A binder for this site on the DUF5753 domain-containing protein from Actinomycetes faces a mostly helical surface where nonpolar side chains lie among charged ones. It must cover the greasy patches without stranding the charges away from water or a partner.

Target: MTTQPVHDGGALIPRPEKTFPALRAALAQVAPSRLAEMTTERDTVFTMATQSNSFGPIAMFQLKWATVIEIERFPDVARRLRAAEYAAQTLDHEDPAWRAAMDDIRQIMDGARAQVAGG

Starting nanobody: EVQLVESGGGVVQPGRSLRLSCAASGFSMFFYPMHWVRQAPGKGLEWIGWIFGGGVTYYNPSLKSLVTISRDDSTNTLYLQMNSLRAEDTAIYYCARSETFFGIGDIDYWGKGTLVTVSS

In silico complex, binder last:
Amino acid sequence: MTTQPVHDGGALIPRPEKTFPALRAALAQVAPSRLAEMTTERDTVFTMATQSNSFGPIAMFQLKWATVIEIERFPDVARRLRAAEYAAQTLDHEDPAWRAAMDDIRQIMDGARAQVAGG
Amino acid sequence: EVQLVESGGGVVQPGRSLRLSCAASGFSMFFYPMHWVRQAPGKGLEWIGWIFGGGVTYYNPSLKSLVTISRDDSTNTLYLQMNSLRAEDTAIYYCARSETFFGIGDIDYWGKGTLVTVSS
Repeated sequence: MTTQPVHDGGALIPRPEKTFPALRAALAQVAPSRLAEMTTERDTVFTMATQSNSFGPIAMFQLKWATVIEIERFPDVARRLRAAEYAAQTLDHEDPAWRAAMDDIRQIMDGARAQVAGG
Repeated sequence: EVQLVESGGGVVQPGRSLRLSCAASGFSMFFYPMHWVRQAPGKGLEWIGWIFGGGVTYYNPSLKSLVTISRDDSTNTLYLQMNSLRAEDTAIYYCARSETFFGIGDIDYWGKGTLVTVSS
């Protein structure tokens, strides 16, 4: 079966594998200011996985950071997300533009998640 | 299965602060709006606020100076920080998940609640 990535035009880097070294290398290129956050979370996630005797915490970590990178590797998507987040924080909840911003955040997040979850 | 388990409730004196926790399992809370809601004795549900995405928060305007919602994605835990507690803050506090951002009506999963009693 032949598969092609969904349109990858404008991406700063290819989609990384979900391993920690690949995610870290990708994050360093697209959002280096978040490296410390990822590293701290990895240490916590290892502890959680060990204590629960479960792969679940690691899977959640991988999905989160792969999703973040999927958004950040497309500069236009990343800018759109940041604009929507700013609007969501500053607009009156009754403003129709507020609702549009929230829908935009959801669409961006859901779309990125779907791409990296194998869909 | 989706589970939400609140903790940190108890009896606290007026003027003090309290932090509630909500441990989530069965889903990653990074991807969902997460809410705190409370119900005082004999009252209806009062929505406190939500957090979503990269930390976008929105609070009930009447409470926003008194509360802070945060979350730790690595432990899949939601927090409610409450300050300067008063007797009227006595309530059962619920952690909740929704698919959308439009209040209590959009919540699809609720925790069991944790009781906070503010008493002198």

Every structure and outcome here is a model's prediction, untested by experiment. Numbering runs sequentially along each chain, not by an antibody scheme.

At the start, the binder's CDR1 loop lies near target Lys64, CDR2 spans target Gln89 to Arg106, CDR3 meets target Arg99 and Met102, and a framework loop rests near target Thr44. Each round makes substitutions in the best binder so far, the incumbent, and is judged against it.

## Round 1: CDR2

Is predicted binding lower or higher after Gly55His?

Prediction: Higher. Glycine has no steady partner, while histidine grazes target Gln89. So faint a contact hardly explains the gain. His55 is carried forward.

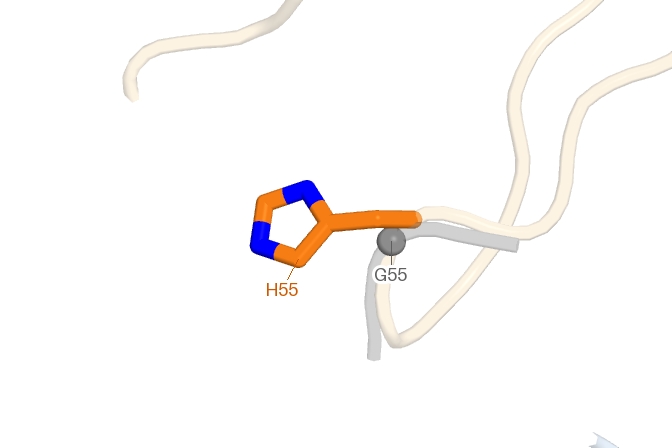
Gly55His, with no target residue near enough to draw; close-ups show old side chains in gray, new ones in orange and target residues in blue. Throughout, dashed lines are the polar contacts of just the one model drawn; the text goes by what most predictions agree on, which may be fewer bonds.

## Round 2: CDR2

Does Gly54Lys raise, lower or preserve modelled binding?

Prediction: Lowers it. Glycine brushes target Glu85, but lysine finds no lasting partner, despite its complementary charge. Other contacts shift, with binder Val56 trading target Glu85 for Ala88, so the loop may need glycine's flexibility here. Gly54 stays.

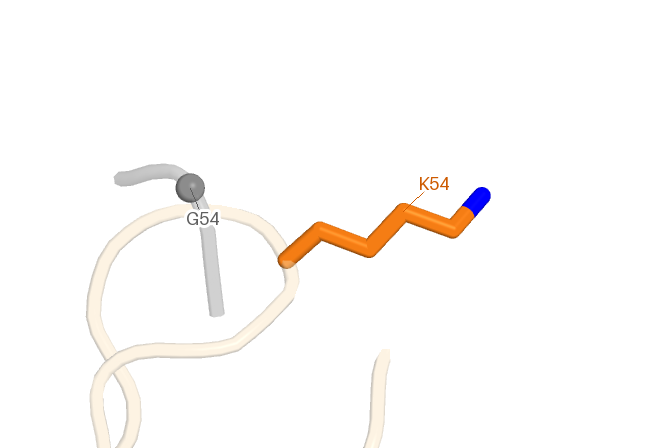
Gly54Lys, with the old binder laid onto the new pose and no target residue near enough to draw.

## Round 3: CDR1

Is Phe31Met a gain, a loss or neutral for computed binding?

Prediction: A large loss. Phenylalanine lies against target Leu63, Lys64, Thr67 and Arg113; with methionine, the binder cannot be placed reliably. A flexible nonpolar chain is apparently no replacement for the flat ring, which stays.

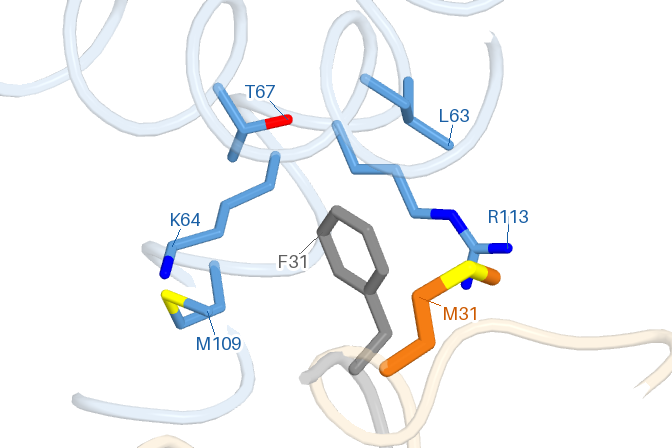
Phe31Met laid onto the earlier pose, with target Leu63, Lys64, Thr67 and Arg113.

## Round 4: CDR1

Does Ser28Arg bring stronger predicted binding than the incumbent's?

Prediction: No, binding weakens sharply. Serine rests against target Met60, and the arginine variant has no dependable docking position. A long, charged side chain may fit poorly beside that nonpolar residue. Ser28 stays.

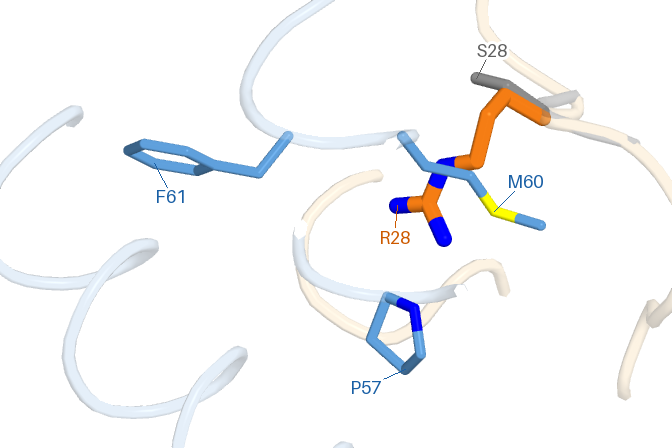
Ser28Arg laid onto the earlier pose, with target Pro57, Met60 and Phe61.

## Round 5: CDR2

What is your verdict on Val56Thr: a help, a hindrance or neither for modelled binding?

Prediction: A major hindrance. Valine contacts target Glu85 and Met102, whereas threonine leaves the binder's placement uncertain. The two are similar in shape, so the likely cost is burying a hydroxyl in place of a methyl. Val56 stays.

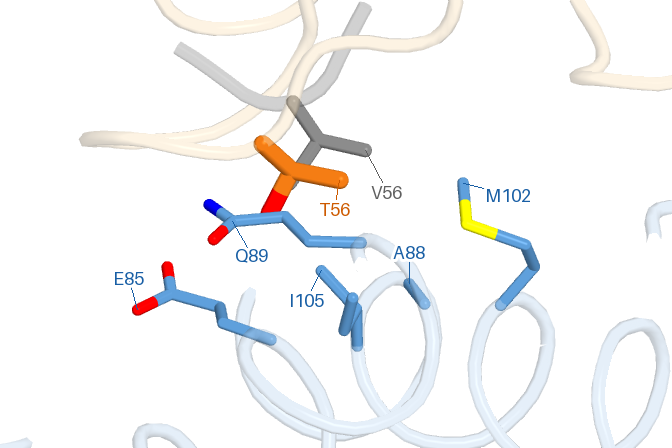
Val56Thr, with target Glu85, Ala88, Gln89, Met102 and Ile105.

## Round 6: CDR2

Is expected binding lower or higher after Tyr58Arg?

Prediction: Higher. Tyrosine leans on target His93. Arginine keeps that contact and adds a hydrogen bond to the backbone of target Leu91, in a loop where carbonyls can be free to accept one. This plausibly outweighs binder Val56 losing touch with target Met102. Arg58 is carried forward.

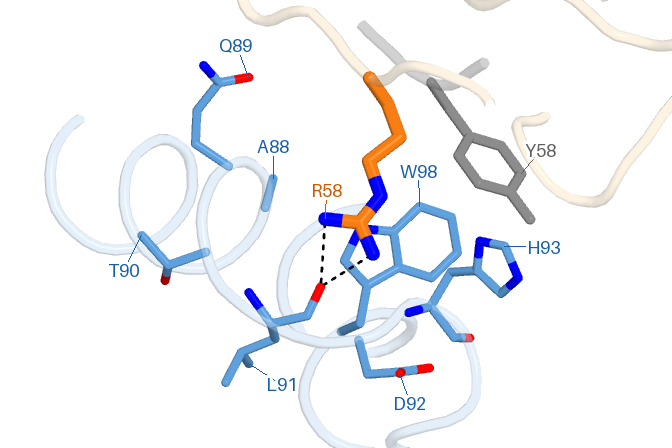
Tyr58Arg, with target Ala88, Gln89, Leu91 and His93.

## Round 7: CDR2

Does Trp50Arg raise, lower or preserve computed binding?

Prediction: Lowers it greatly. Tryptophan covers target Trp98 and Met102, and arginine yields no trustworthy complex. This greasy patch probably suits a broad ring far better than a charge. Trp50 stays.

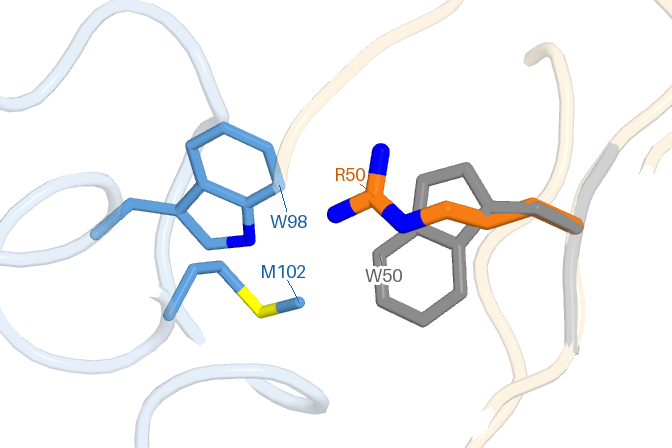
Trp50Arg laid onto the earlier pose, with target Trp98 and Met102.

## Round 8: CDR1 and CDR3

Is Phe31Tyr/Glu99Tyr a gain, a loss or neutral for predicted binding?

Prediction: A large loss. Binder Phe31 sits against target Leu63, Thr67 and Arg113, and its backbone hydrogen-bonds to target Arg106, which binder Glu99 only skims. The variant has no convincing placement. Either the added hydroxyl at 31 or a ring replacing the acid at 99 could be responsible. Neither is kept.

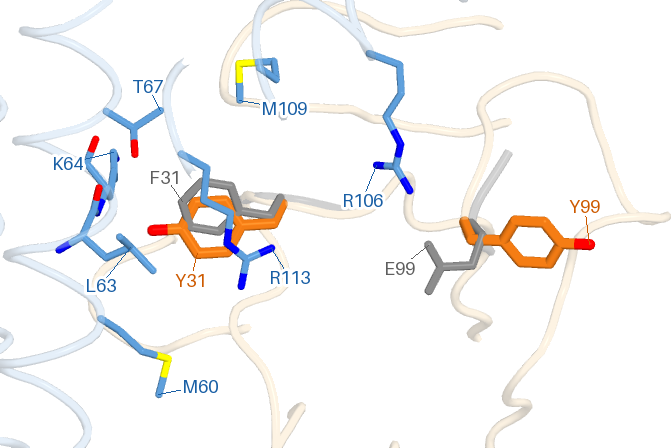
Phe31Tyr/Glu99Tyr laid onto the earlier pose, with target Leu63, Thr67, Arg106 and Arg113.

## Round 9: CDR3

Does Phe101Leu bring stronger modelled binding than the incumbent's?

Prediction: No, binding weakens. Both side chains contact target Met102, but binder Phe52 loses target Met109. Branched leucine may fit less neatly than a flat ring and unsettle nearby packing. The incumbent stands.

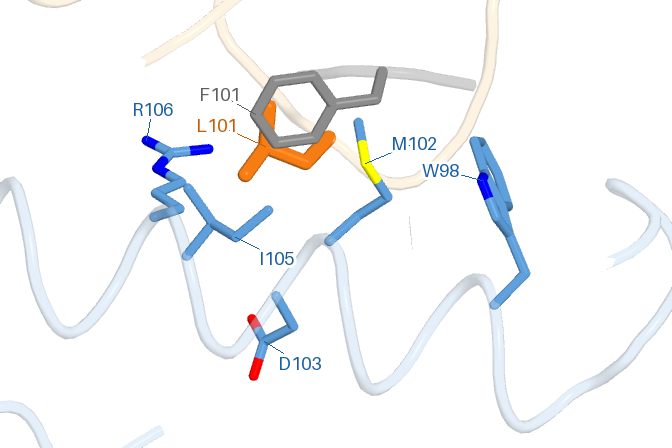
Phe101Leu, with target Trp98, Met102, Ile105 and Arg106.

## Round 10: CDR2

Is Phe52Trp a help, a hindrance or neither for expected binding?

Prediction: A severe hindrance. Phenylalanine fits against target Ile105 and Met109; with tryptophan, no reliable arrangement emerges. The larger ring system may be too bulky for the space beside this helix, and it is not kept.

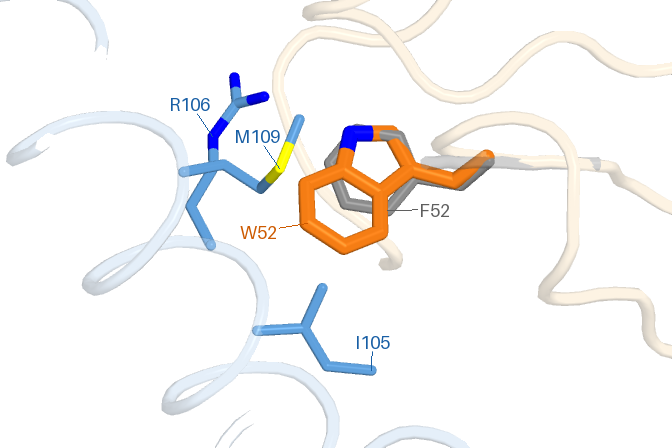
Phe52Trp laid onto the earlier pose, with target Ile105, Arg106 and Met109.

## Round 11: CDR1 and CDR3

Is computed binding lower or higher after Phe30Gln/Phe101Met?

Prediction: Much lower. Binder Phe30 covers target Lys64, Val68 and Met109, and binder Phe101 meets target Met102. The variant cannot be docked with confidence. Polar glutamine on a largely nonpolar patch is a plausible cause, but the methionine may contribute too. Both are dropped.

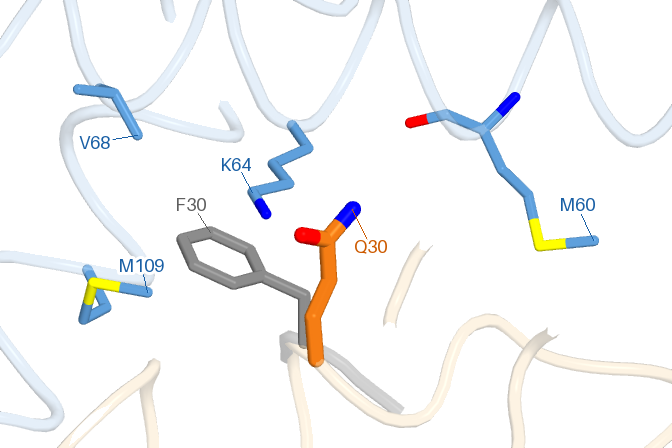
Phe30Gln laid onto the earlier pose, with target Met60, Lys64, Val68 and Met109.

## Round 12: CDR1 and CDR2

Does Phe31Arg/Trp50Leu raise, lower or preserve predicted binding?

Prediction: Lowers it greatly. The pair removes the ring lying on target Leu63, Thr67 and Arg113 and the one covering target Trp98 and Met102, leaving the binder's position in doubt. Lost aromatic packing would fit the earlier results at both positions, though the effects cannot be separated here. The incumbent stands.

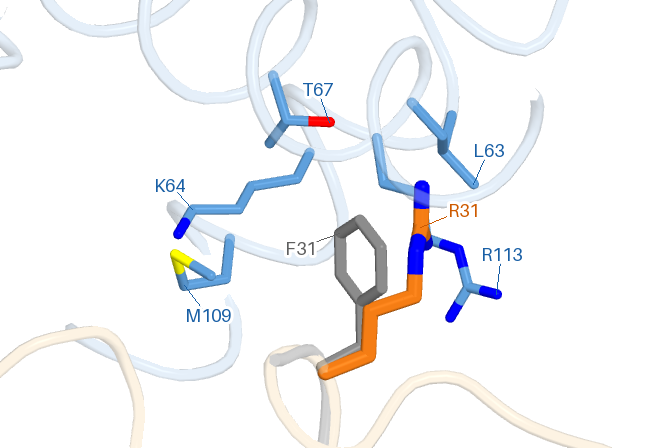
Phe31Arg laid onto the earlier pose, with target Leu63, Thr67 and Arg113.

## Round 13: CDR3

Is Phe101Gly/Phe102Gly a gain, a loss or neutral for modelled binding?

Prediction: A gain. The rings press on target Met102 and Arg99 respectively, while the glycines only brush that area. Elsewhere, binder Tyr32, Pro33 and Trp50 gain contacts with target Arg106, Met102 and Ala88, in that order. A slimmer, more flexible CDR3 may let the other loops settle closer. Both glycines are carried forward, with credit going to the pair.

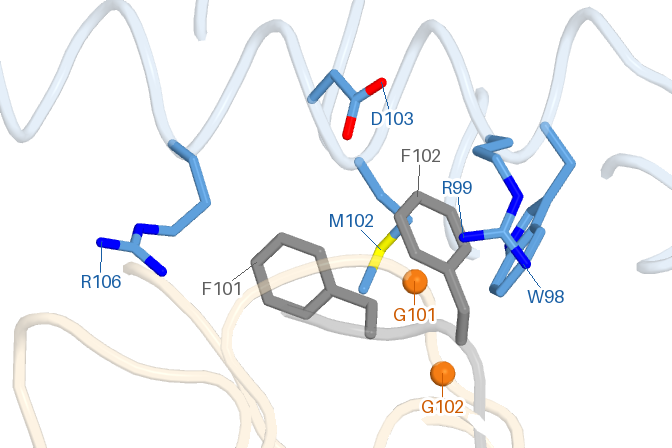
Phe101Gly/Phe102Gly, with target Trp98, Arg99, Met102, Asp103 and Arg106.

## Round 14: CDR1 and CDR3

Does Ser28Asp/Gly102Phe bring stronger expected binding than the incumbent's?

Prediction: No, binding weakens sharply. Aspartate contacts target Met60 as serine does, and phenylalanine rests on target Trp98 and Met102, which glycine only grazes. Yet binder Phe30, Tyr32 and Pro33 lose target Val68, Arg106 and Met102, respectively. The ring may prop CDR1 away, the charge may be unwelcome beside methionine, or both. Neither is kept.

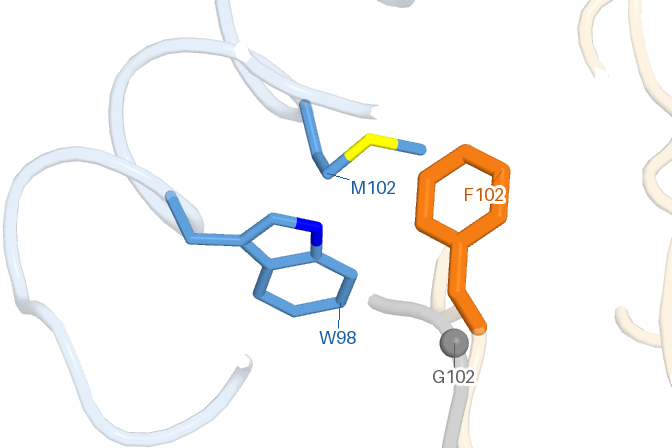
Gly102Phe, with target Trp98 and Met102.

## Round 15: CDR1 and CDR3

What is your verdict on Phe30Tyr/Thr100Gly: a help, a hindrance or neither for computed binding?

Prediction: Neither, really. Tyrosine keeps target Lys64 and Met109 but gives up Thr67 and Val68. Glycine lacks threonine's hydrogen bond to target Asp103 and just skims target Arg106, whose backbone hydrogen bond with binder Glu99 also goes. The contacts do not explain why these losses cost so little. The incumbent stands.

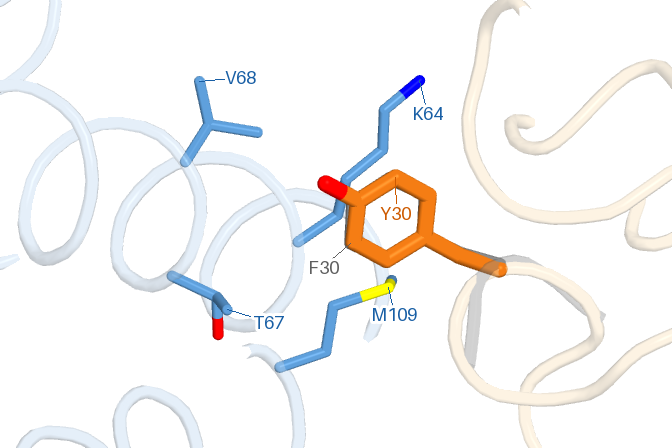
Phe30Tyr, with target Lys64, Thr67, Val68 and Met109.

## Round 16: CDR2

Is predicted binding lower or higher after Phe52Leu/His55Gly?

Prediction: Higher. Phenylalanine contacts target Met102, Ile105, Arg106 and Met109, while leucine only brushes the first two. Histidine grazes target Glu37, and glycine has no steady partner. Binder Trp50 gains target Gln89, but binder Tyr32, Pro33 and Arg58 lose their packing with target Arg106, Met102 and His93, respectively. Less bulk may let CDR2 reseat, though the contacts alone do not explain the gain and neither substitution is isolated. Both are carried forward.

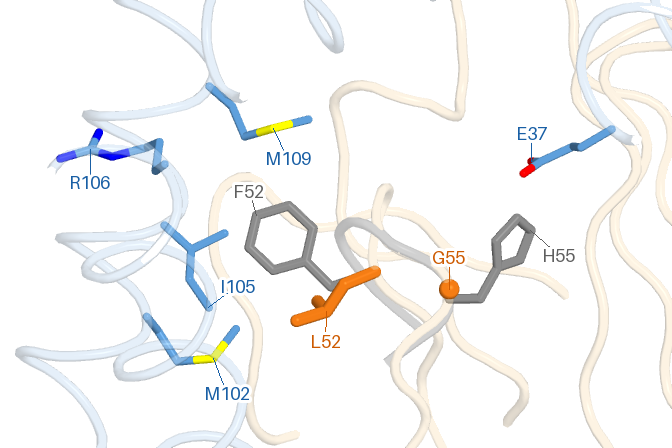
Phe52Leu/His55Gly, with target Glu37, Met102, Ile105, Arg106 and Met109.

## What the predictions favor

The best design is the variant from round 16, predicted to bind far better than the start. It differs by Phe52Leu/Tyr58Arg/Phe101Gly/Phe102Gly, with position 55 back at glycine.

Final nanobody: EVQLVESGGGVVQPGRSLRLSCAASGFSMFFYPMHWVRQAPGKGLEWIGWILGGGVTRYNPSLKSLVTISRDDSTNTLYLQMNSLRAEDTAIYYCARSETGGGIGDIDYWGKGTLVTVSS

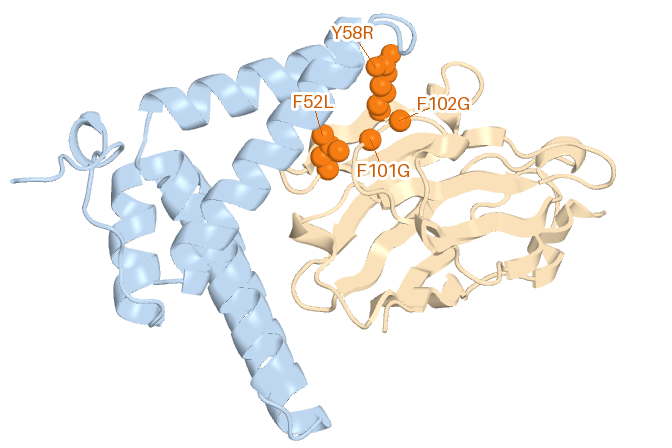
The final complex, with the target pale blue, the binder pale orange and side chains that differ from the start as orange spheres.

The predictions favor aromatic anchors on the helices: binder Phe31 on target Leu63, Thr67 and Arg113, and binder Trp50 on target Ala88, Gln89 and Met102. Binder position 30, beside target Lys64 and Met109, also seems to want a ring, though only paired substitutions test it. In CDR2, they favor nonpolar Val56 and the long hydrogen-bond donor Arg58, which in the final design reaches the backbone of target Ala88, Gln89 and Leu91.

Binder framework residues 73 to 76 also line the interface, and salt bridges join binder Asp73 to target Lys64 and binder Asp106 to target Arg99, but no round tests them.

Around the anchors, the predictions favor modest bulk in the binder: Ser28, Gly54, glycines together at 101 and 102, and Leu52 paired with Gly55. They argue against arginine at 28 or 50, lysine at 54, a hydroxyl at 56, a larger ring at 52 and removing the ring at 31. Beside CDR3, leaving room appears to serve better than filling every space.